Student: The starting design is an 84-residue minibinder: PPIPDEDLTPEERERMLRRLRRAMLQAIGDGMQGAFPKMLRAARVGPQIMIAMVDAFRDYNEENGIPIPPATRAALERILEENQ

Its target is a HicB-like antitoxin domain-containing protein from Bacillota: MKKLLYPACFYPCEEQEGYTVVVPDLPGCVTQGKSLIDAIGMAVDAASGWVLDEMEDGKPIPPASKIEDVQADERPGGFVKLIELDADALRPAE

Modelled complex:
């Protein structure tokens, strides 16, 4: 397993600074951050934990969509970025 | 499209609720309560999980004496109406 990259949808918050983030390939993987940099870090952490939970239960890891196939259209101002999961926790010892 | 409640095993449902509770607690702890209804809608979960998470949010804030902003309360009420 080389790298795990997932597209994540970022939406600016309306009433305050920050973003909400959804990883559409990982159901229930949602988070938020007070800035773009914070939201990216929170998304990496949430998605990594999501995948680790599935691996601990012996479940398959959902395949990542291509970024061009993902639309951030839940709300105005949404955009998509690839996030890279923390592969050290996901890779068995070789 | 949302994952129907009936497509989740009890174990999958419990994991989903645990993940959403974690996101809920982060939003409350960061002072971003208004983000929670939007995150919940984006999670694409079925009506039973939607209702359960609205109840969990209300219970947590009540238990800890945290007022829910009026706009956030209204958004949560709309979610309940849509999922009954």
């Amino acid at each position: 397993m080389k790298k795990l990259l997932y597209p994540a949808c970022f939406y600016p918050c309306e009433e305050q600074e920050g973003y909400t983030v959804v990883v559409p390939d990982l159901p229930g993987c949602v988070t938020q951050g007070k800035s773009l940099i914070d939201a990216i870090g929170m998304a990496v952490d949430a998605a990594s934990g999501w995948v680790l939970d599935e691996m601990e239960d012996g479940k398959p890891i959902p395949p990542a969509s291509k970024i061009e196939d993902v639309q951030a259209d839940e709300r105005p101002g949404g955009f998509v970025k690839l996030i890279e999961l923390d592969a050290d926790a996901l890779r068995p010892a070789e | 499209p949302p994952i129907p409640d009936e497509d989740l095993t009890p174990e999958e449902r419990e994991r989903m609720l645990r993940r959403l509770r974690r996101a809920m607690l982060q939003a409350i702890g960061d002072g971003m309560q208004g983000a929670f209804p939007k995150m919940l809608r984006a999670a694409r979960v079925g009506p039973q999980i939607m209702i359960a998470m609205v109840d969990a949010f209300r219970d947590y804030n009540e238990e800890n004496g945290i007022p829910i902003p009026p706009a956030t309360r209204a958004a949560l009420e709309r979610i309940l109406e849509e999922n009954q």

How does the binder sit?

Tutor: Helix 1 runs from the target's acidic helical patch, Asp53, Glu54 and Asp57, past the Pro27–Gly28 loop to Lys34. Helix 2 covers the target strands bearing Thr20, Val22 and Val30 to Gly33. These structures and the binding effects we discuss, however plausible, are computed rather than measured.

Student: Suppose binder Arg19 goes to Phe and Met39 to His.

Tutor: Arg19 lies against target Trp50 and pairs with Asp53 and Glu54; Met39 covers target Thr20, Val30, Thr31 and Gln32. Computed binding goes down, and no reliable pose emerges. Lost charge pairing or a poorer fit on the strands could be responsible.

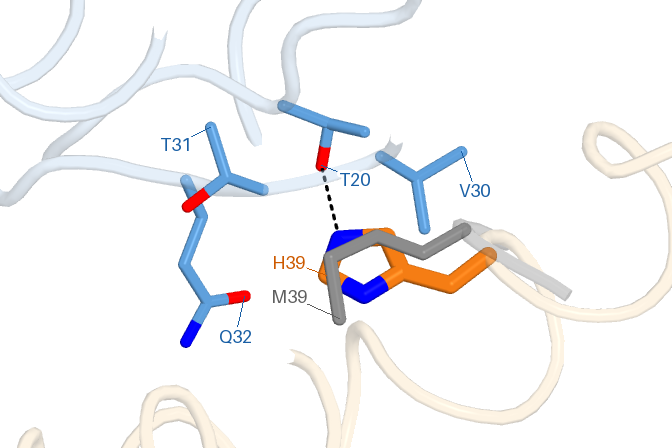
Met39 to His, with the old side chain gray, the new one orange, and target Thr20, Val30, Thr31 and Gln32 blue. Each close-up shows one of several predicted models, with close polar atoms joined by dashes; a bond that most other predictions lack is treated as absent in the text.

Student: What about Ala23 to Val with Arg44 to Asn?

Tutor: Ala23 in helix 1 rests on target Val30, while loop residue Arg44 has no lasting partner. The pair is predicted to diminish binding. The pose is uncertain, though branched valine may crowd a spot suited to alanine.

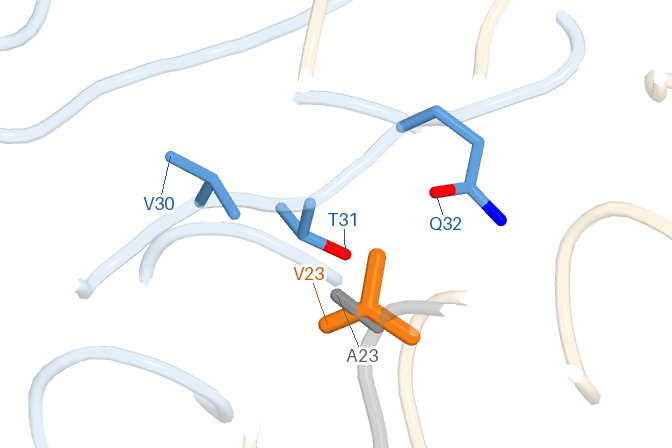
Ala23 to Val beside target Val30, Thr31 and Gln32.

Student: And Met16 to Asp with Ala27 to Thr, both in helix 1?

Tutor: Met16 lies over target Pro27 and Gly28, and Ala27 grazes target Gln32. Computed binding goes down sharply, leaving no dependable pose. Plausibly, a short, charged side chain cannot replace methionine's nonpolar cover.

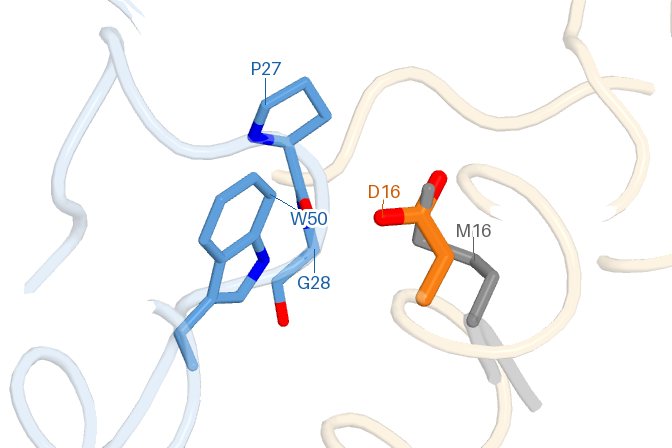
Met16 to Asp, overlaid on the parent's pose, near target Pro27, Gly28 and Trp50.

Student: How about Arg19 to Met with Met32 to His?

Tutor: Arg19 meets target Trp50 and the acidic patch; Met32 in helix 2 contacts target Gln16, Gln32 and Gly33. This variant is predicted to diminish binding greatly and cannot be placed reliably. Methionine cannot form arginine's salt bridges, but either mutation might be responsible.

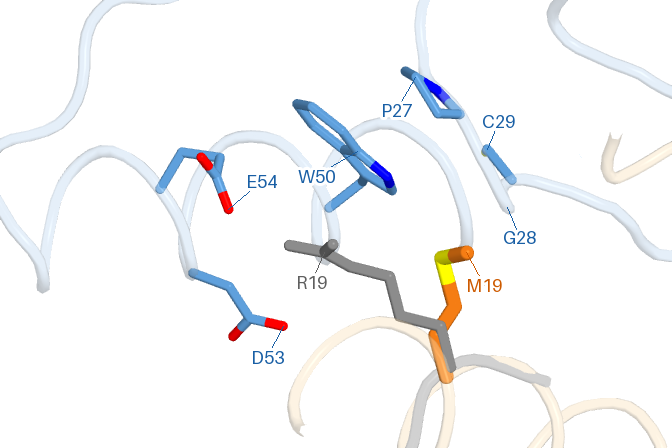
Arg19 to Met, overlaid on the parent's pose, near target Trp50, Asp53 and Glu54.

Student: What do Asp30 to Asn and Ala71 to Glu do?

Tutor: Asp30 in helix 1 leans on target Lys34; Ala71 in helix 4 has no regular contact. Computed binding goes up, so both mutations enter the parent sequence, the base for subsequent variants. Asn30 adds a backbone hydrogen bond with Lys34, while Glu71 approaches the like-charged target Glu15. Removing a charge near target Asp38 seems the likelier benefit, though it is not isolated.

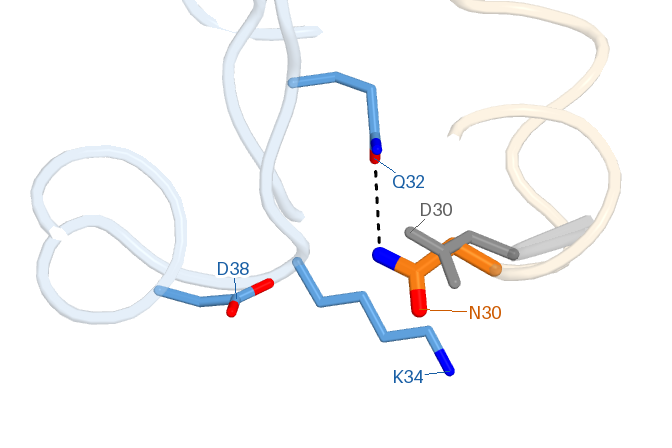
Asp30 to Asn among target Gln32, Lys34 and Asp38.

Student: Next, Glu12 to Trp with Met32 to Leu?

Tutor: Glu12 has no stable partner in this parent, while Met32 touches target Gln16 and Gln32 through Lys34. Computed binding goes down steeply, with no trustworthy pose. Branched leucine may fit worse than flexible methionine, or the bulky tryptophan may interfere.

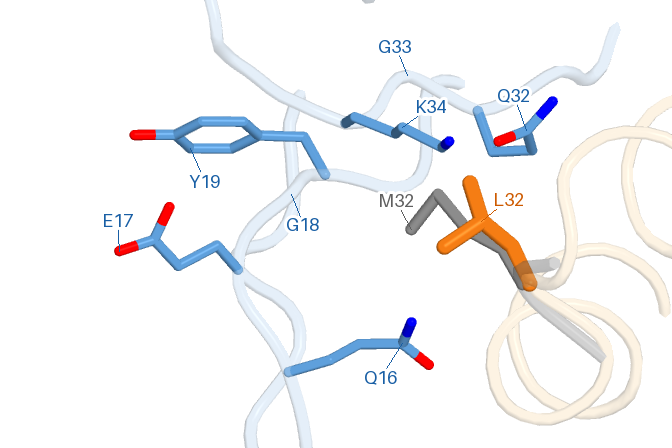
Met32 to Leu, overlaid on the parent's pose, near target Gln16, Gln32, Gly33 and Lys34.

Student: And Leu20 to Ala with Met39 to Arg?

Tutor: Leu20 brushes target Gly28 and Val30; Met39 sits on target Thr20, Thr31 and Gln32. These mutations are predicted to diminish binding severely. The pose is unresolved, but burying a charge against uncharged strands would probably be costly.

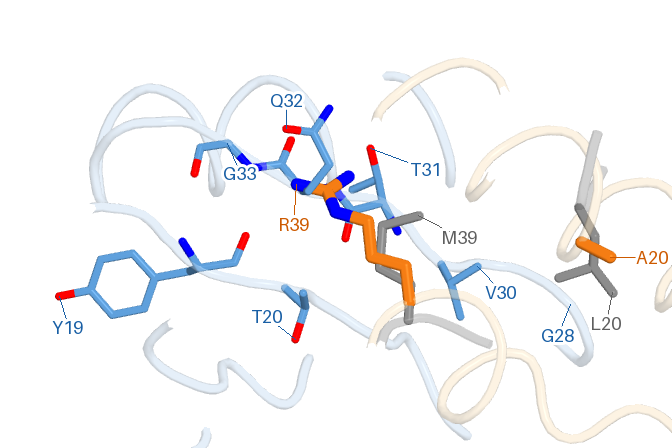
Met39 to Arg and Leu20 to Ala, overlaid on the parent's pose, near target Thr20, Gly28 and Val30.

Student: What about Lys38 to Glu and Arg41 to Phe, in helix 2?

Tutor: Lys38 pairs with target Glu15 and lies against Arg75; Arg41 skims target Glu74. The variant is predicted to boost binding and becomes the parent sequence. Glu38 forms a salt bridge with target Arg75 and hydrogen bonds to Thr20 and the Glu14 backbone, which may outweigh sitting near Glu14's charge. Phe41 still only skims Glu74.

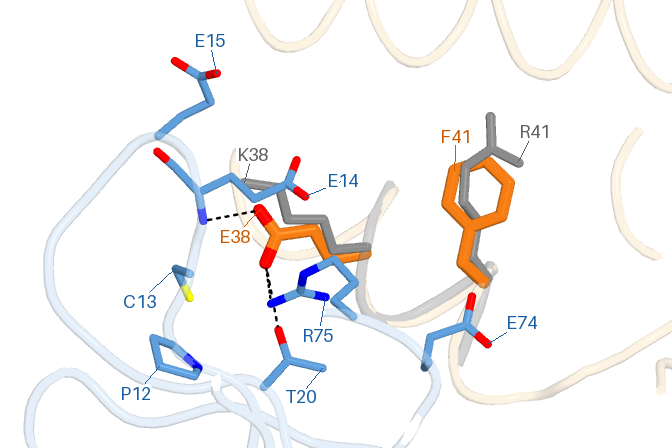
Lys38 to Glu and Arg41 to Phe near target Glu14, Thr20, Glu74 and Arg75.

Student: Suppose Met32 goes to Tyr and Gly34 to Tyr.

Tutor: Met32 contacts target Gln16, Gln32 and Lys34, and Gly34 makes a backbone hydrogen bond with Gln16. Computed binding goes down. Tyr32 gains a hydrogen bond to target Asp38, but both positions loosen their hold on Gln16, and binder Asn30 and Glu38 lose hydrogen bonds. The rings may shift the binder.

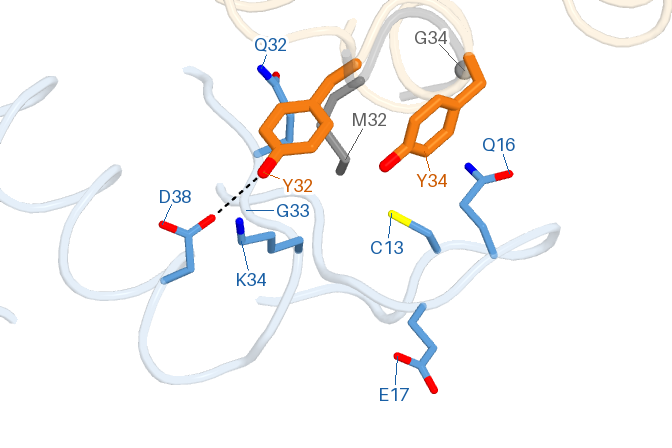
Met32 to Tyr and Gly34 to Tyr near target Gln16, Gln32, Lys34 and Asp38.

Student: How does Arg19 to Ser with Leu20 to Tyr fare?

Tutor: Arg19 now touches target Gly28 and Trp50 and pairs with Glu54; Leu20 just reaches target Gly28 and Val30. The change is predicted to diminish binding. Tyr20 settles onto both, but Ser19 keeps only Gly28, suggesting that the added packing cannot replace arginine's reach and charge.

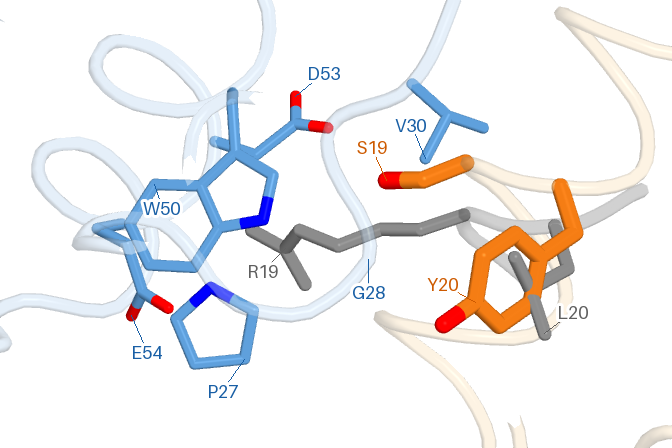
Arg19 to Ser and Leu20 to Tyr near target Gly28, Val30, Trp50 and Glu54.

Student: And Gln33 to Leu with Asp55 to Arg?

Tutor: These binder residues, in helices 2 and 3, make no sustained target contact. Computed binding is essentially unchanged, and the parent sequence stays. Neither replacement engages the target, which probably explains it.

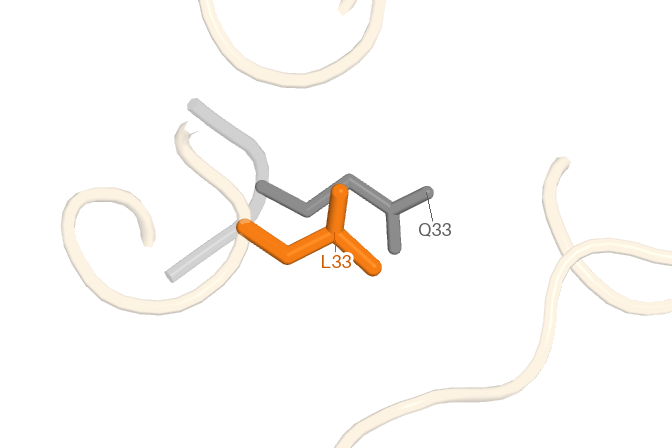
Gln33 to Leu, with no target residue close enough to draw.

Student: What about Glu38 to Met with Met39 to Tyr?

Tutor: Glu38 engages target Glu14, Thr20 and Arg75, and Met39 spans target Thr20 and Val30 through Gln32. Computed binding goes down a long way. Met38 rests against target Tyr11, Thr20, Glu74 and Arg75, and Tyr39 hydrogen bonds to target Gln32. Those contacts apparently cannot offset losing glutamate's polar bonds, accommodating a ring, or both.

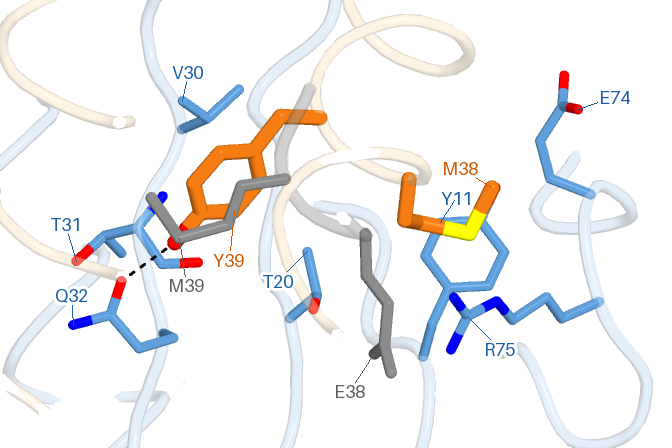
Glu38 to Met and Met39 to Tyr near target Tyr11, Thr20, Gln32 and Arg75.

Student: And Met39 to Tyr alongside Asn30 to Leu?

Tutor: Met39 covers those same strands, and Asn30 has its backbone bond with target Lys34. This is predicted to diminish binding markedly. Leu30 keeps that bond and reaches target Met42, but Tyr39 leaves target Thr20, and binder Ala23 leaves target Val30. Tyrosine is common to both large losses, making it suspect, though it never appears alone.

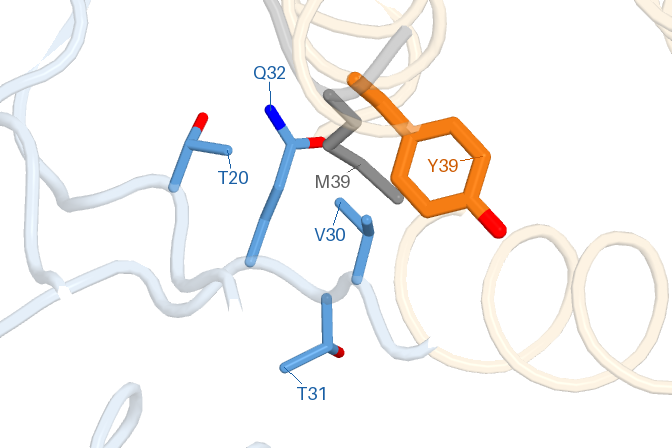
Met39 to Tyr beside target Thr20, Val30, Thr31 and Gln32.

Student: What happens with Gln26 to Arg and Met39 to Gln?

Tutor: Gln26 in helix 1 hydrogen bonds to target Thr31, part of the surface under Met39. Computed binding goes down. Arg26 meets target Met42 and pairs with Asp45, yet Gln39 retains only target Val30. Thinner coverage of the strands probably outweighs the new salt bridge.

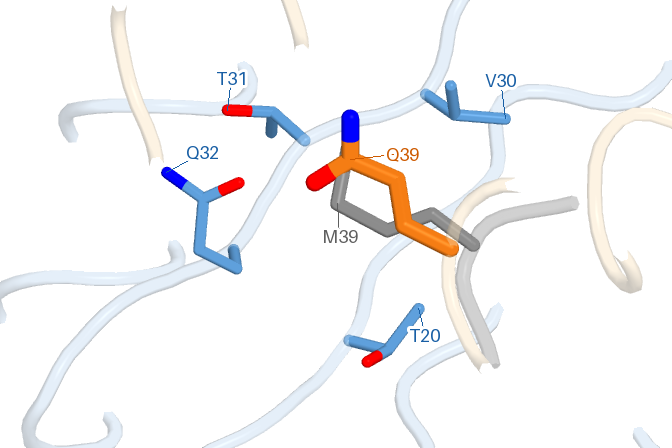
Met39 to Gln beside target Thr20, Val30, Thr31 and Gln32.

Student: How about Glu38 to Arg with Met39 to Leu?

Tutor: Glu38 links target Glu14, Thr20 and Arg75, beside Met39 on the strands. Computed binding holds about level, so the parent sequence is retained. Arg38 pairs with target Glu14, though close to the positive Arg75, and Leu39 keeps target Thr20, Val30 and Thr31. Seemingly one salt bridge substitutes for another while leucine preserves the nonpolar cover.

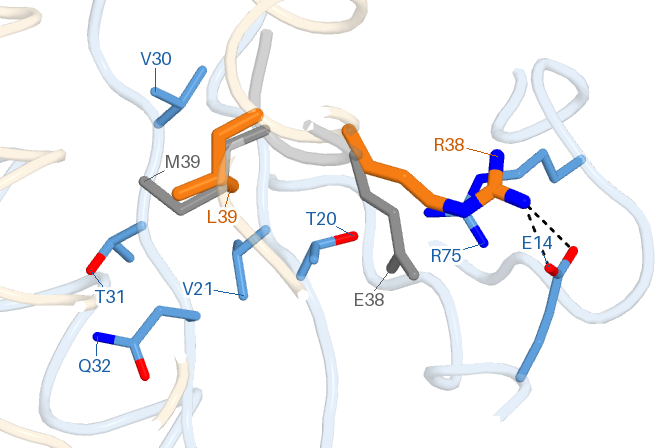
Glu38 to Arg and Met39 to Leu near target Glu14, Thr20, Val30 and Arg75.

Student: And Arg15 to Tyr with Ala35 to Phe?

Tutor: Arg15 in helix 1 pairs with target Glu54 and Asp57 beside Lys59; Ala35 lightly contacts target Cys13, Gln16, Thr20 and Gln32. The pair is predicted to diminish binding drastically, and no clear pose results. Lost salt bridges and a ring forced into a small space are both plausible causes.

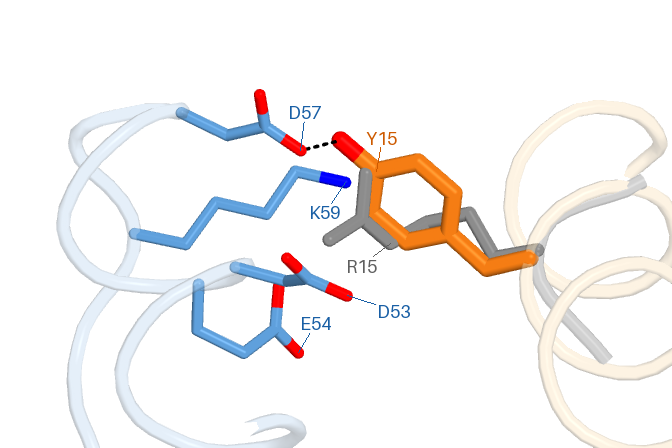
Arg15 to Tyr near target Asp53, Glu54, Asp57 and Lys59.

Student: What about Phe41 to His with Ile68 to Leu?

Tutor: Phe41 grazes target Glu74, and loop residue Ile68 has no consistent contact. Computed binding goes up, and both join the parent sequence. The replacements touch the target no more than before, so their contacts do not explain the gain. Elsewhere, binder Ala27 settles onto target Gln32 and binder Asn30 hydrogen bonds to target Gln32 and Asp38, while Glu38 loses its bond to target Thr20.

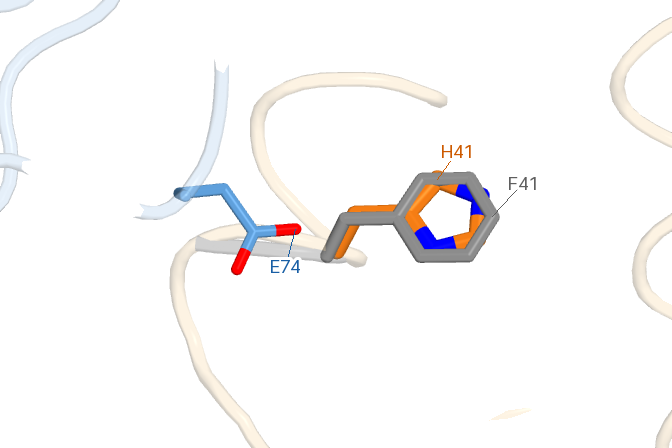
Phe41 to His beside target Glu74.

Student: Suppose Asn30 goes back to Asp and Glu38 back to Lys.

Tutor: Asn30 contacts target Gln32, Lys34 and Asp38; Glu38 contacts target Cys13, Glu14 and Arg75. Computed binding goes down heavily. Asp30 loses the Asp38 hydrogen bond, and Lys38 pairs with Glu14 instead of Arg75. Since arginine at 38 is tolerated alongside Leu39, repulsion between binder Asp30 and target Asp38 may matter more, though the effects are not separated.

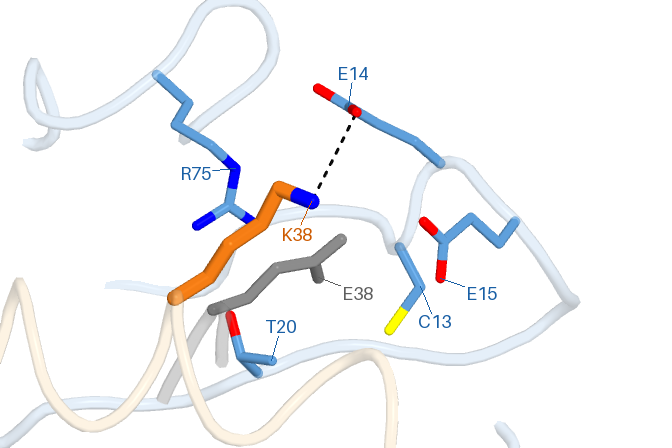
Glu38 to Lys near target Cys13, Glu14 and Arg75.

Student: And Arg15 to Tyr with Met16 to Glu?

Tutor: Arg15 bridges target Glu54 and Asp57, and Met16 covers target Pro27 and Gly28. This variant is predicted to diminish binding greatly. Its placement is uncertain, but removing a positive charge and adding a negative one probably suits the acidic patch poorly.

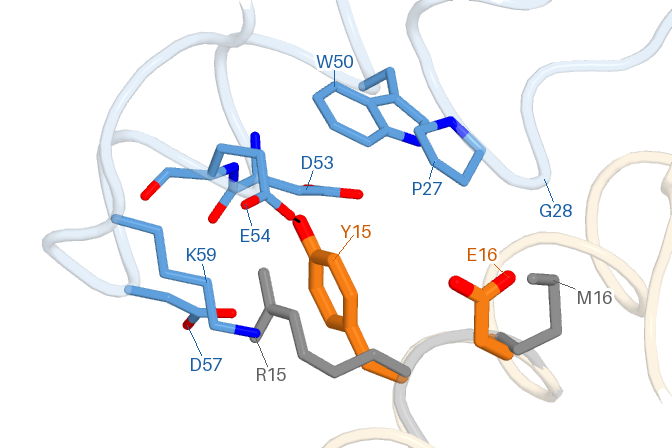
Arg15 to Tyr and Met16 to Glu near target Pro27, Gly28, Glu54 and Asp57.

Student: Which design comes out best overall?

Tutor: The one carrying Asp30 to Asn, Lys38 to Glu, Arg41 to His, Ile68 to Leu and Ala71 to Glu. Together they are predicted to boost binding greatly over the start, with a confidently modelled interface. Its sequence is: PPIPDEDLTPEERERMLRRLRRAMLQAIGNGMQGAFPEMLHAARVGPQIMIAMVDAFRDYNEENGIPLPPETRAALERILEENQ

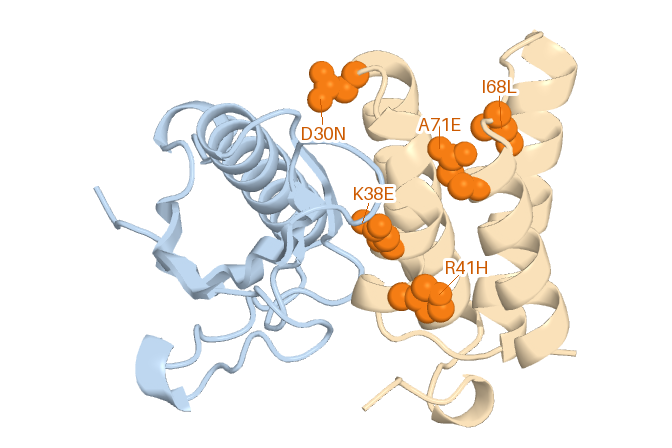
The final complex, with the target pale blue, the binder pale orange and side chains that differ from the start as orange spheres.

Student: So what does this target want from a binder?

Tutor: The mutations come in pairs, so individual preferences are inferences. On helix 1, the predictions favor arginines at 15 and 19 facing the target's acidic patch, nonpolar Met16 over target Pro27, small Ala23 against target Val30, and neutral, hydrogen-bonding Asn30 near target Gln32 and Asp38. On helix 2, they favor flexible Met32, small residues at 34 and 35, a salt-bridging residue at 38, such as glutamate facing target Arg75, and methionine or perhaps leucine at 39 across the strands. They disfavor acids at binder positions 16 and 30, uncharged replacements at 15 and 19, and aromatic, polar or charged side chains at 39.